# Swaps in a minibinder against a HEPN domain-containing protein

The target was a HEPN domain-containing protein.

Target sequence: MRKLNSFEDCISKGLLRKIPPSKEKAENSIKFAMEWLDEAGKSLTAGAFNSSVLCSYLSMFHSARAILFYDGFREKSHYCVARYLEENYVKKGLLEAKWVDLLDHYRDLRHTSQYSVESFATKEEAENALETAKKFLERMKKLLDEKERK

Starting binder: DRLQRLIAAMDALLTALEARDDLTDEQRDVVADLRGKYESHVKVLRDFREDGDDPGLFERLKVAFAKRYVRFRLVLRQRLPEQFDEYEREHGQ

Predicted structure:
Amino acid sequence: MRKLNSFEDCISKGLLRKIPPSKEKAENSIKFAMEWLDEAGKSLTAGAFNSSVLCSYLSMFHSARAILFYDGFREKSHYCVARYLEENYVKKGLLEAKWVDLLDHYRDLRHTSQYSVESFATKEEAENALETAKKFLERMKKLLDEKERK
Amino acid sequence: DRLQRLIAAMDALLTALEARDDLTDEQRDVVADLRGKYESHVKVLRDFREDGDDPGLFERLKVAFAKRYVRFRLVLRQRLPEQFDEYEREHGQ
Repeated sequence: MRKLNSFEDCISKGLLRKIPPSKEKAENSIKFAMEWLDEAGKSLTAGAFNSSVLCSYLSMFHSARAILFYDGFREKSHYCVARYLEENYVKKGLLEAKWVDLLDHYRDLRHTSQYSVESFATKEEAENALETAKKFLERMKKLLDEKERK
Repeated sequence: DRLQRLIAAMDALLTALEARDDLTDEQRDVVADLRGKYESHVKVLRDFREDGDDPGLFERLKVAFAKRYVRFRLVLRQRLPEQFDEYEREHGQ
């Protein structure tokens, strides 16, 4: 191995580690993702667009985290969840790249910049984030279903 | 097309500001933050265009990008007023 890629770097730094695989933890993570999705919808209706984008991202994060728990991994960094999916699913043709790119995008968007107000969410951005979170959750559930059939 | 022109315009603006030697550290951080958000959005747009299986969301993401371009320009005018105004004079023709 010549140079560590992003996934290997996460492992070497202890930001991603092996744990016993757990269907129960995966199911609980999906439940949390659904709860965050509900909260995102309430925030959107209330006109709290920044909060809605954050909740949408957290739904996506917990949806992805379910895959890690099922496979027996635990993260200490949100960044490393995306790197796990990239290495073990996208690169192996088991998941479309756009889902990891969406996860990265919304992780970046949820940070209100301490340097400026340039990152405030529009209504359209909040609506897009919510729609994305719904589709992301369905895609991760489909992925889990596929894994259970094997 | 219109999306490609907006992508090019935003990249050119950010590149010009990144090349300056008269920014404060705080102003450099503002530009770097906008660059990161721009790049992640472009990456998503390219993936959706290549994938093609959700044209409705793709259209909404394109609209969001165009509105983001306008907002980025407002932030730059507010936080880097002299440098932004100079850029606009040189490229506003």

The target–binder complexes were all modeled, so every binding outcome is a prediction rather than a measurement.

## Asp33Tyr and Phe72Trp

In the starting binder, Asp33 on helix 2 grazed target Ser113, and Phe72 on helix 3 grazed target Glu118. With tyrosine and tryptophan in their places, predicted affinity rose, and this variant became the reference. Both new side chains packed against and hydrogen-bonded to target Glu118, while the tyrosine also met target Tyr115. Binder Lys37 and Arg68 gained bonds to the target too. Large rings with hydrogen-bond donors probably suited this patch, though neither swap was isolated.

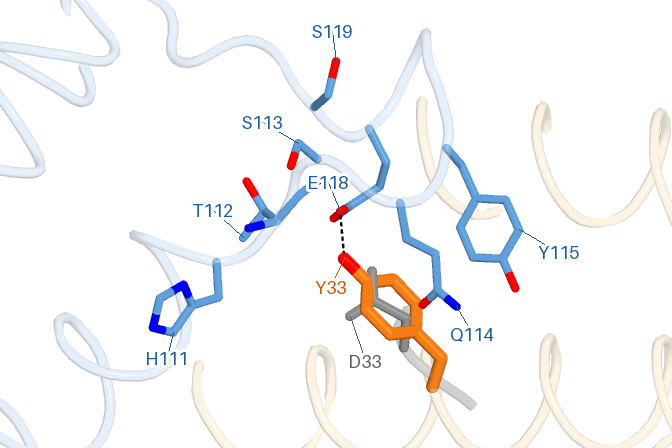
Asp33Tyr, with the old side chain gray, the new one orange, and target residues including Ser113, Tyr115 and Glu118 blue. Dashes in these pictures mark polar contacts in a single prediction; the text goes by what most predictions agree on, which may be fewer bonds.

## Asp51Tyr and Arg71Phe

Binder loop residue Asp51 formed a salt bridge with target Lys98, while Arg71 on helix 3 lay against target Val117 and hydrogen-bonded to the Phe120 backbone. Making both aromatic sent computed binding sharply down, and the pair was dropped. The variant could not be placed reliably on the target. Losing either polar interaction might have been responsible.

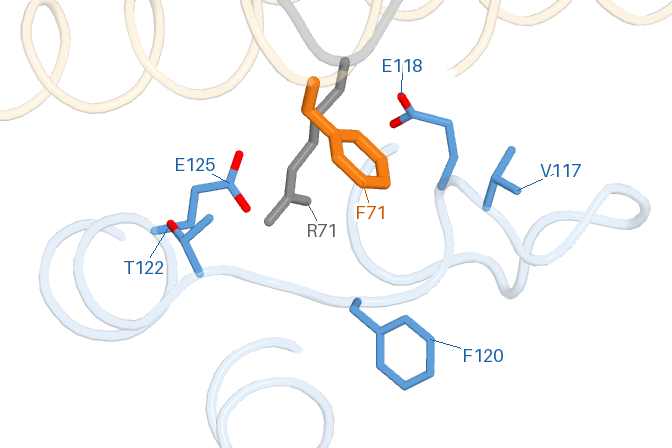
Arg71Phe beside target Val117, Glu118 and Phe120.

## Val30Leu and Arg68Ala

Binder Val30, on helix 2, rested on target Tyr115. Arg68, on helix 3, formed salt bridges with target Glu118 and Glu125 and bonded to the Glu118 backbone. Together the swaps were expected to hurt greatly, so the reference stood. Leu30 still met target Tyr115, but Ala68 held no lasting contact, and binder Tyr33, Arg71 and Trp72 lost hydrogen bonds. Removing a positive charge between acidic residues seemed the likelier cause.

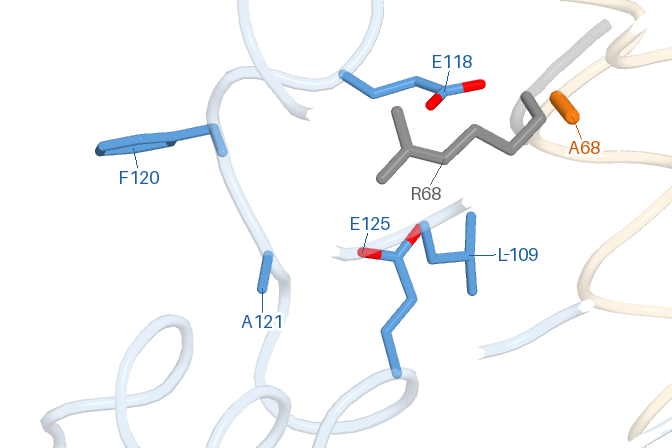
Arg68Ala among target Glu118, Phe120 and Glu125.

## Arg68Gly

Binder Arg68, the partner of target Glu118 and Glu125, was next changed alone, to glycine. Predicted affinity fell steeply, and arginine stayed. No dependable bound arrangement emerged. Like alanine, glycine offers neither charge nor reach, which supported the idea that the arginine anchored helix 3.

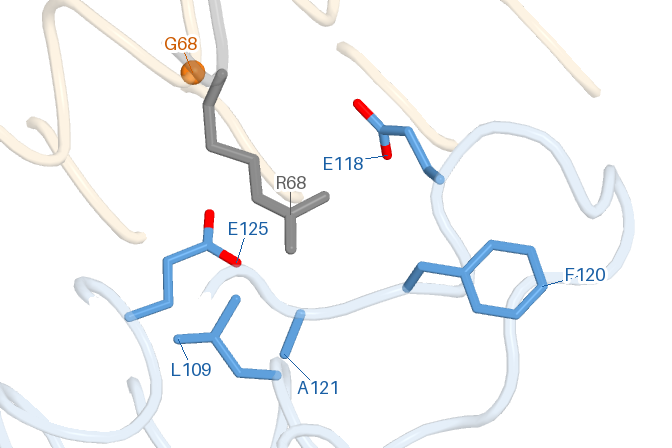
Arg68Gly with target Leu109, Glu118 and Glu125.

## His41Tyr and Trp72Phe

On binder helix 2, His41 leaned on target His105, while Trp72 on helix 3 packed against and bonded to target Glu118. Computed binding went far down with tyrosine and phenylalanine there, and neither was kept. The complex was too uncertain to assign contacts. Tyrosine may have crowded target His105, and phenylalanine lacks tryptophan's hydrogen-bond donor, but these effects could not be separated.

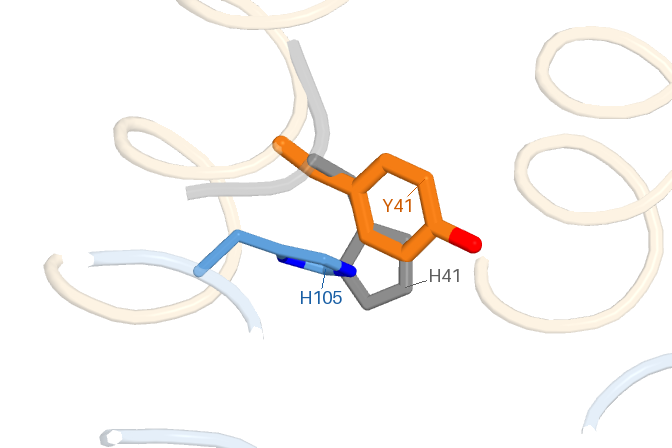
His41Tyr next to target His105.

## Leu61Gly

Leu61 on binder helix 3 only brushed target Tyr106 and Asn128. Replacing it with glycine brought a large rise in predicted affinity and a new reference. Gly61 itself just skimmed target Asn128, but binder Leu57 gained a backbone hydrogen bond to that residue, and binder Arg60 settled against target Glu124 and Glu127. Helix 2 lost some contacts with target Asp101 and Asp108. Removing bulk may have let helix 3 sit closer, although this exchange of contacts did not explain so large a gain, and glycine usually destabilizes helices.

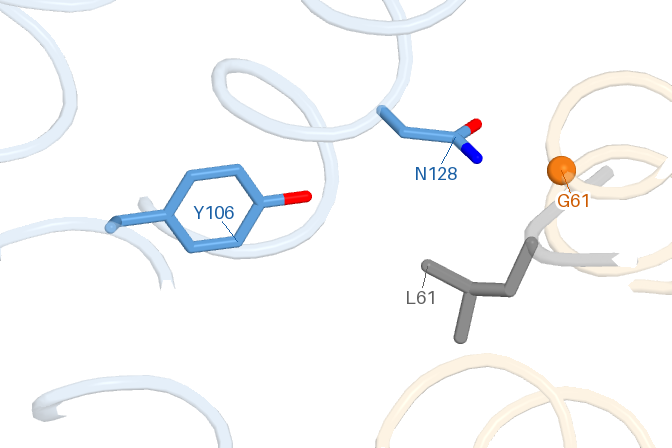
Leu61Gly near target Tyr106 and Asn128.

## Lys43Glu

This swap reversed the charge of binder Lys43, which lay against target Asp101 from helix 2. It was expected to hurt badly and was discarded. The model gave no trustworthy placement for the binder. Repulsion was a plausible reason, since target Asp101 already had the binder's acidic Asp47 nearby.

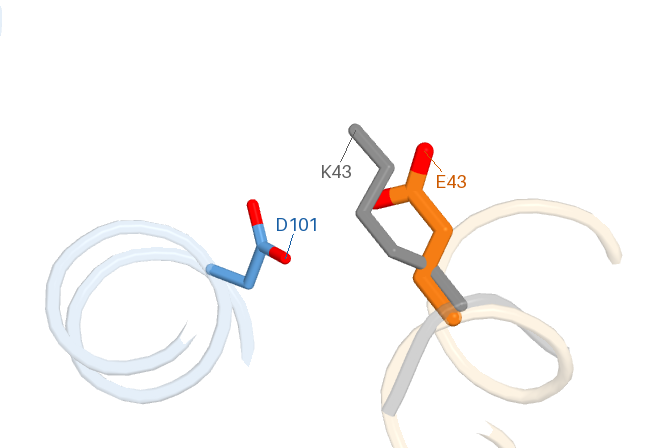
Lys43Glu near target Asp101, with the variant laid onto the earlier design's pose.

## Asp47Ile and Asp54Asn

Both binder aspartates sat near like charges: Asp47 on helix 2 touched target Lys98 close to Asp101, and Asp54 in the loop neighbored target Glu131. Computed binding went up with the neutral replacements, and both entered the reference. Ile47 packed against target Lys98 and Leu102, and Asn54 hydrogen-bonded to target Glu131. Binder Lys43 and Arg60 regained salt bridges to target Asp101 and Glu131, respectively, while binder Asp51 lost its bridge to target Lys98. Reduced repulsion and added nonpolar contact probably favored the pair.

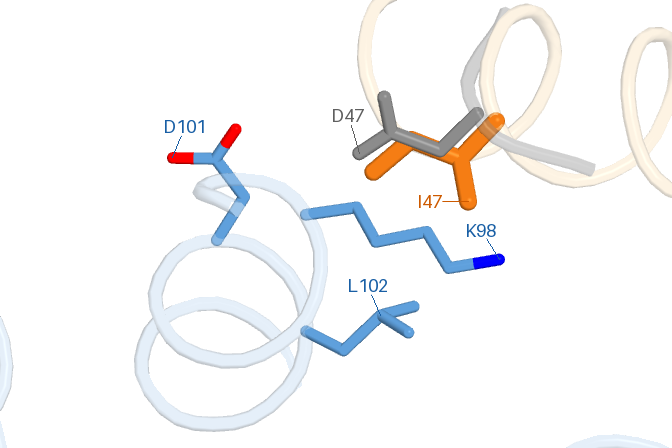
Asp47Ile beside target Lys98, Asp101 and Leu102.

## Gly56Ile

Binder Gly56, on helix 3, made only glancing contact with target Asn128. Isoleucine left predicted affinity about level and was not adopted. It hardly reached that asparagine either, although binder Arg60 now packed there. The added bulk apparently found little to engage.

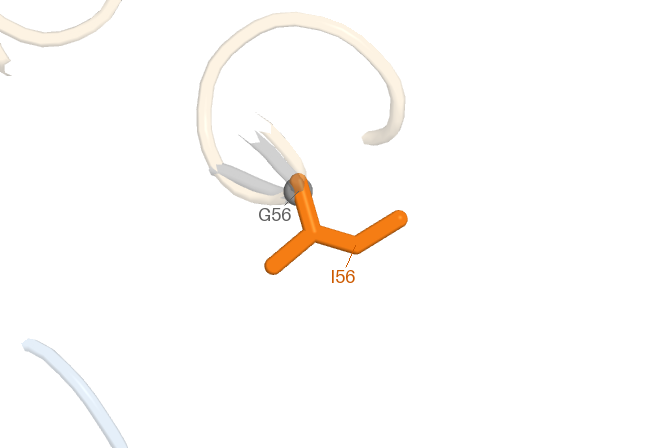
Gly56Ile, with no target residue close enough to be drawn.

## Tyr33Arg

In the reference, binder Tyr33 hydrogen-bonded to target Ser113 and Glu118 and rested on Tyr115. Arginine was expected neither to help nor to hurt, so tyrosine remained. Arg33 found no stable partner, and binder Arg71, Trp72 and Leu74 lost some packing. The contacts did not explain the unchanged outcome, which suggested that the tyrosine was dispensable here.

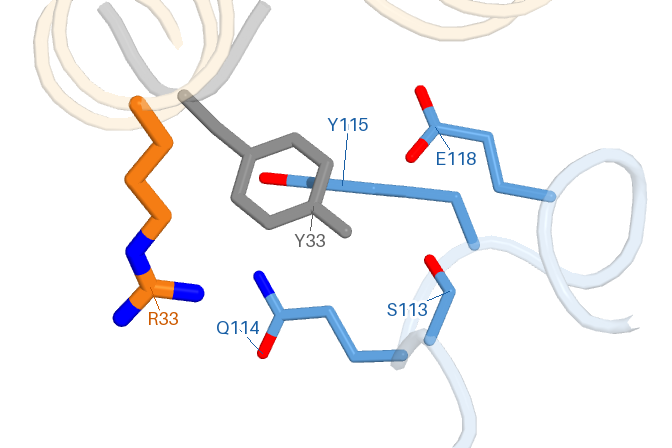
Tyr33Arg with target Ser113, Tyr115 and Glu118.

## His41Lys and Lys43Asn

Along binder helix 2, His41 touched target His105 and Lys43 formed a salt bridge with target Asp101. Computed binding held roughly steady after both swaps, and the reference was unchanged. Lys41 kept the histidine contact and bridged to target Glu125, while Asn43 hydrogen-bonded to target Asp101. The new salt bridge may have offset the lost one.

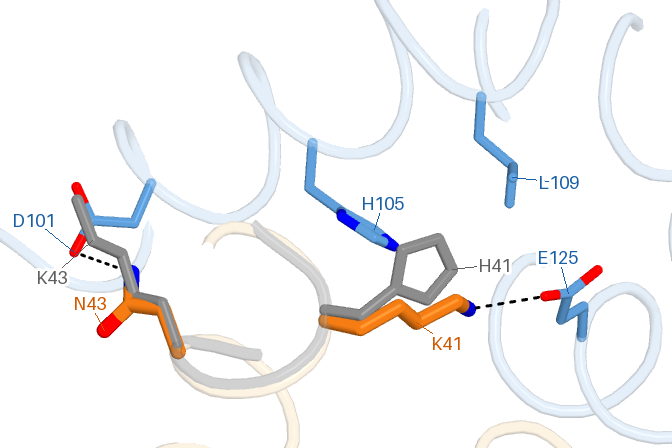
His41Lys and Lys43Asn near target Asp101, His105 and Glu125.

## Lys37Arg

Binder Lys37, on helix 2, paired with target Asp108. With arginine there, predicted affinity scarcely moved, and lysine was retained. Arg37 bonded to the backbone of target Asp108 and formed its salt bridge with target Glu118 instead. Either positive side chain seemed to suit this acidic area.

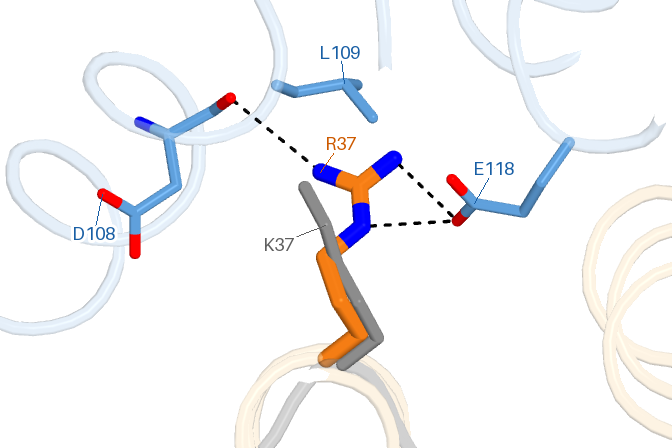
Lys37Arg among target Asp108, Leu109 and Glu118.

## Ile47Lys and Trp72Asn

Binder Ile47 lay against target Lys98 and Leu102, and binder Trp72 held target Glu118 through packing and a hydrogen bond. Swapping in lysine and asparagine made predicted affinity fall heavily, and the variant was set aside. Lys47 bridged to target Asp101 but left Leu102, while Asn72 had no persistent contact. Binder Tyr33 and Arg68 also lost their bonds to target Glu118. Disruption around that glutamate was a likely cause, though the lost leucine contact could have contributed.

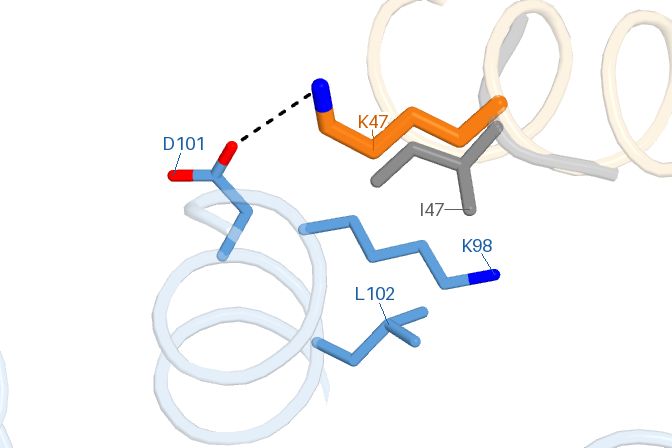
Ile47Lys beside target Lys98, Asp101 and Leu102.

## Asp51Glu

By now, binder loop residue Asp51 paired with target Lys135. Lengthening it to glutamate left computed binding much the same, and the swap was not carried forward. Glu51 bridged to both Lys98 and Lys135 of the target. Salt bridges between flexible side chains often add little, which may have applied here.

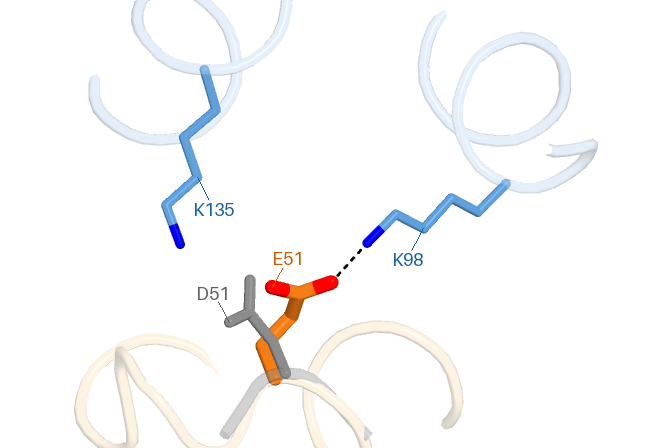
Asp51Glu with target Lys98 and Lys135.

## Asp51Trp

The same binder aspartate, still paired with target Lys135, was then changed to tryptophan. This was expected to make little difference, and aspartate stayed. The ring packed against target Lys98, Trp99, Leu102 and Lys135, perhaps compensating for the lost salt bridge. Tolerance of an aromatic here pointed toward Arg71Phe as the trouble in its earlier pairing with Asp51Tyr, although the reference had since changed.

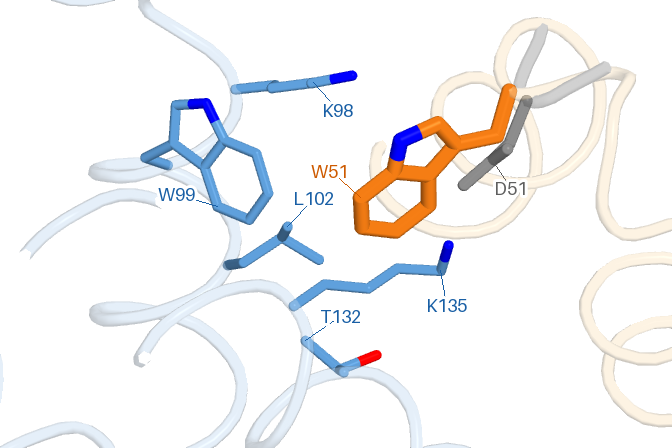
Asp51Trp among target Lys98, Trp99, Leu102 and Lys135.

## Asn54Tyr

Asn54 in the binder loop touched and hydrogen-bonded to target Glu131. Predicted affinity was about the same with tyrosine, which was not kept. Tyr54 rested on target Lys135 instead. Both residues are neutral, so avoiding a negative charge may have mattered more than the particular contact.

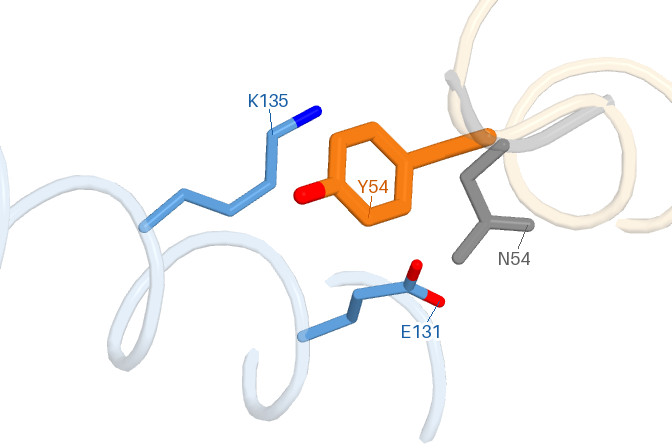
Asn54Tyr near target Glu131 and Lys135.

## The final reference

The best design carried Asp33Tyr, Asp47Ile, Asp54Asn, Leu61Gly and Phe72Trp. Its predicted affinity was far above that of the start, and its interface was modeled with confidence.

Final binder: DRLQRLIAAMDALLTALEARDDLTDEQRDVVAYLRGKYESHVKVLRIFREDGDNPGLFERGKVAFAKRYVRWRLVLRQRLPEQFDEYEREHGQ

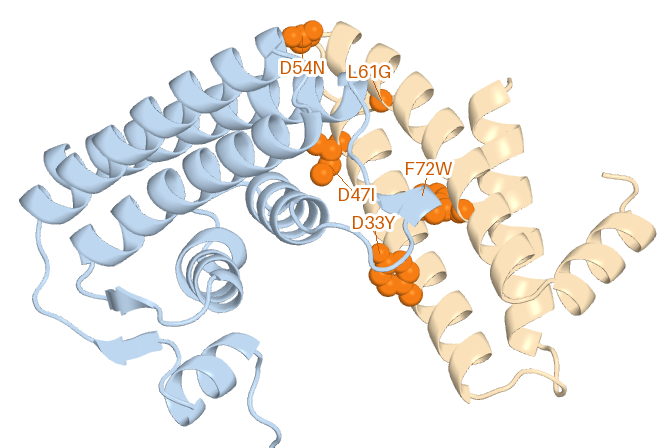
The final complex, with the target pale blue, the binder pale orange, and side chains that differ from the start as orange spheres.

## What this target wants from a binder

The predictions favor positive charges and hydrogen-bond donors facing target Glu118, Glu125 and the Phe120 backbone. Binder Arg68 has the clearest support. Arg71 and Trp72 also look worth keeping, though they were changed only alongside other residues. On the same helix, glycine is strongly favored over leucine at binder position 61, near target Asn128.

Near target Asp101, Leu102 and Glu131, the predictions prefer a nonpolar residue at binder position 47 together with a neutral one at 54. Lysine or arginine serves at binder position 37, while 33, 51 and 56 tolerated quite different side chains. The changes to avoid are stripping away binder Arg68, placing an acid at binder position 43, and loosening the network around target Glu118. Extra contacts from the loop did not by themselves raise predicted affinity.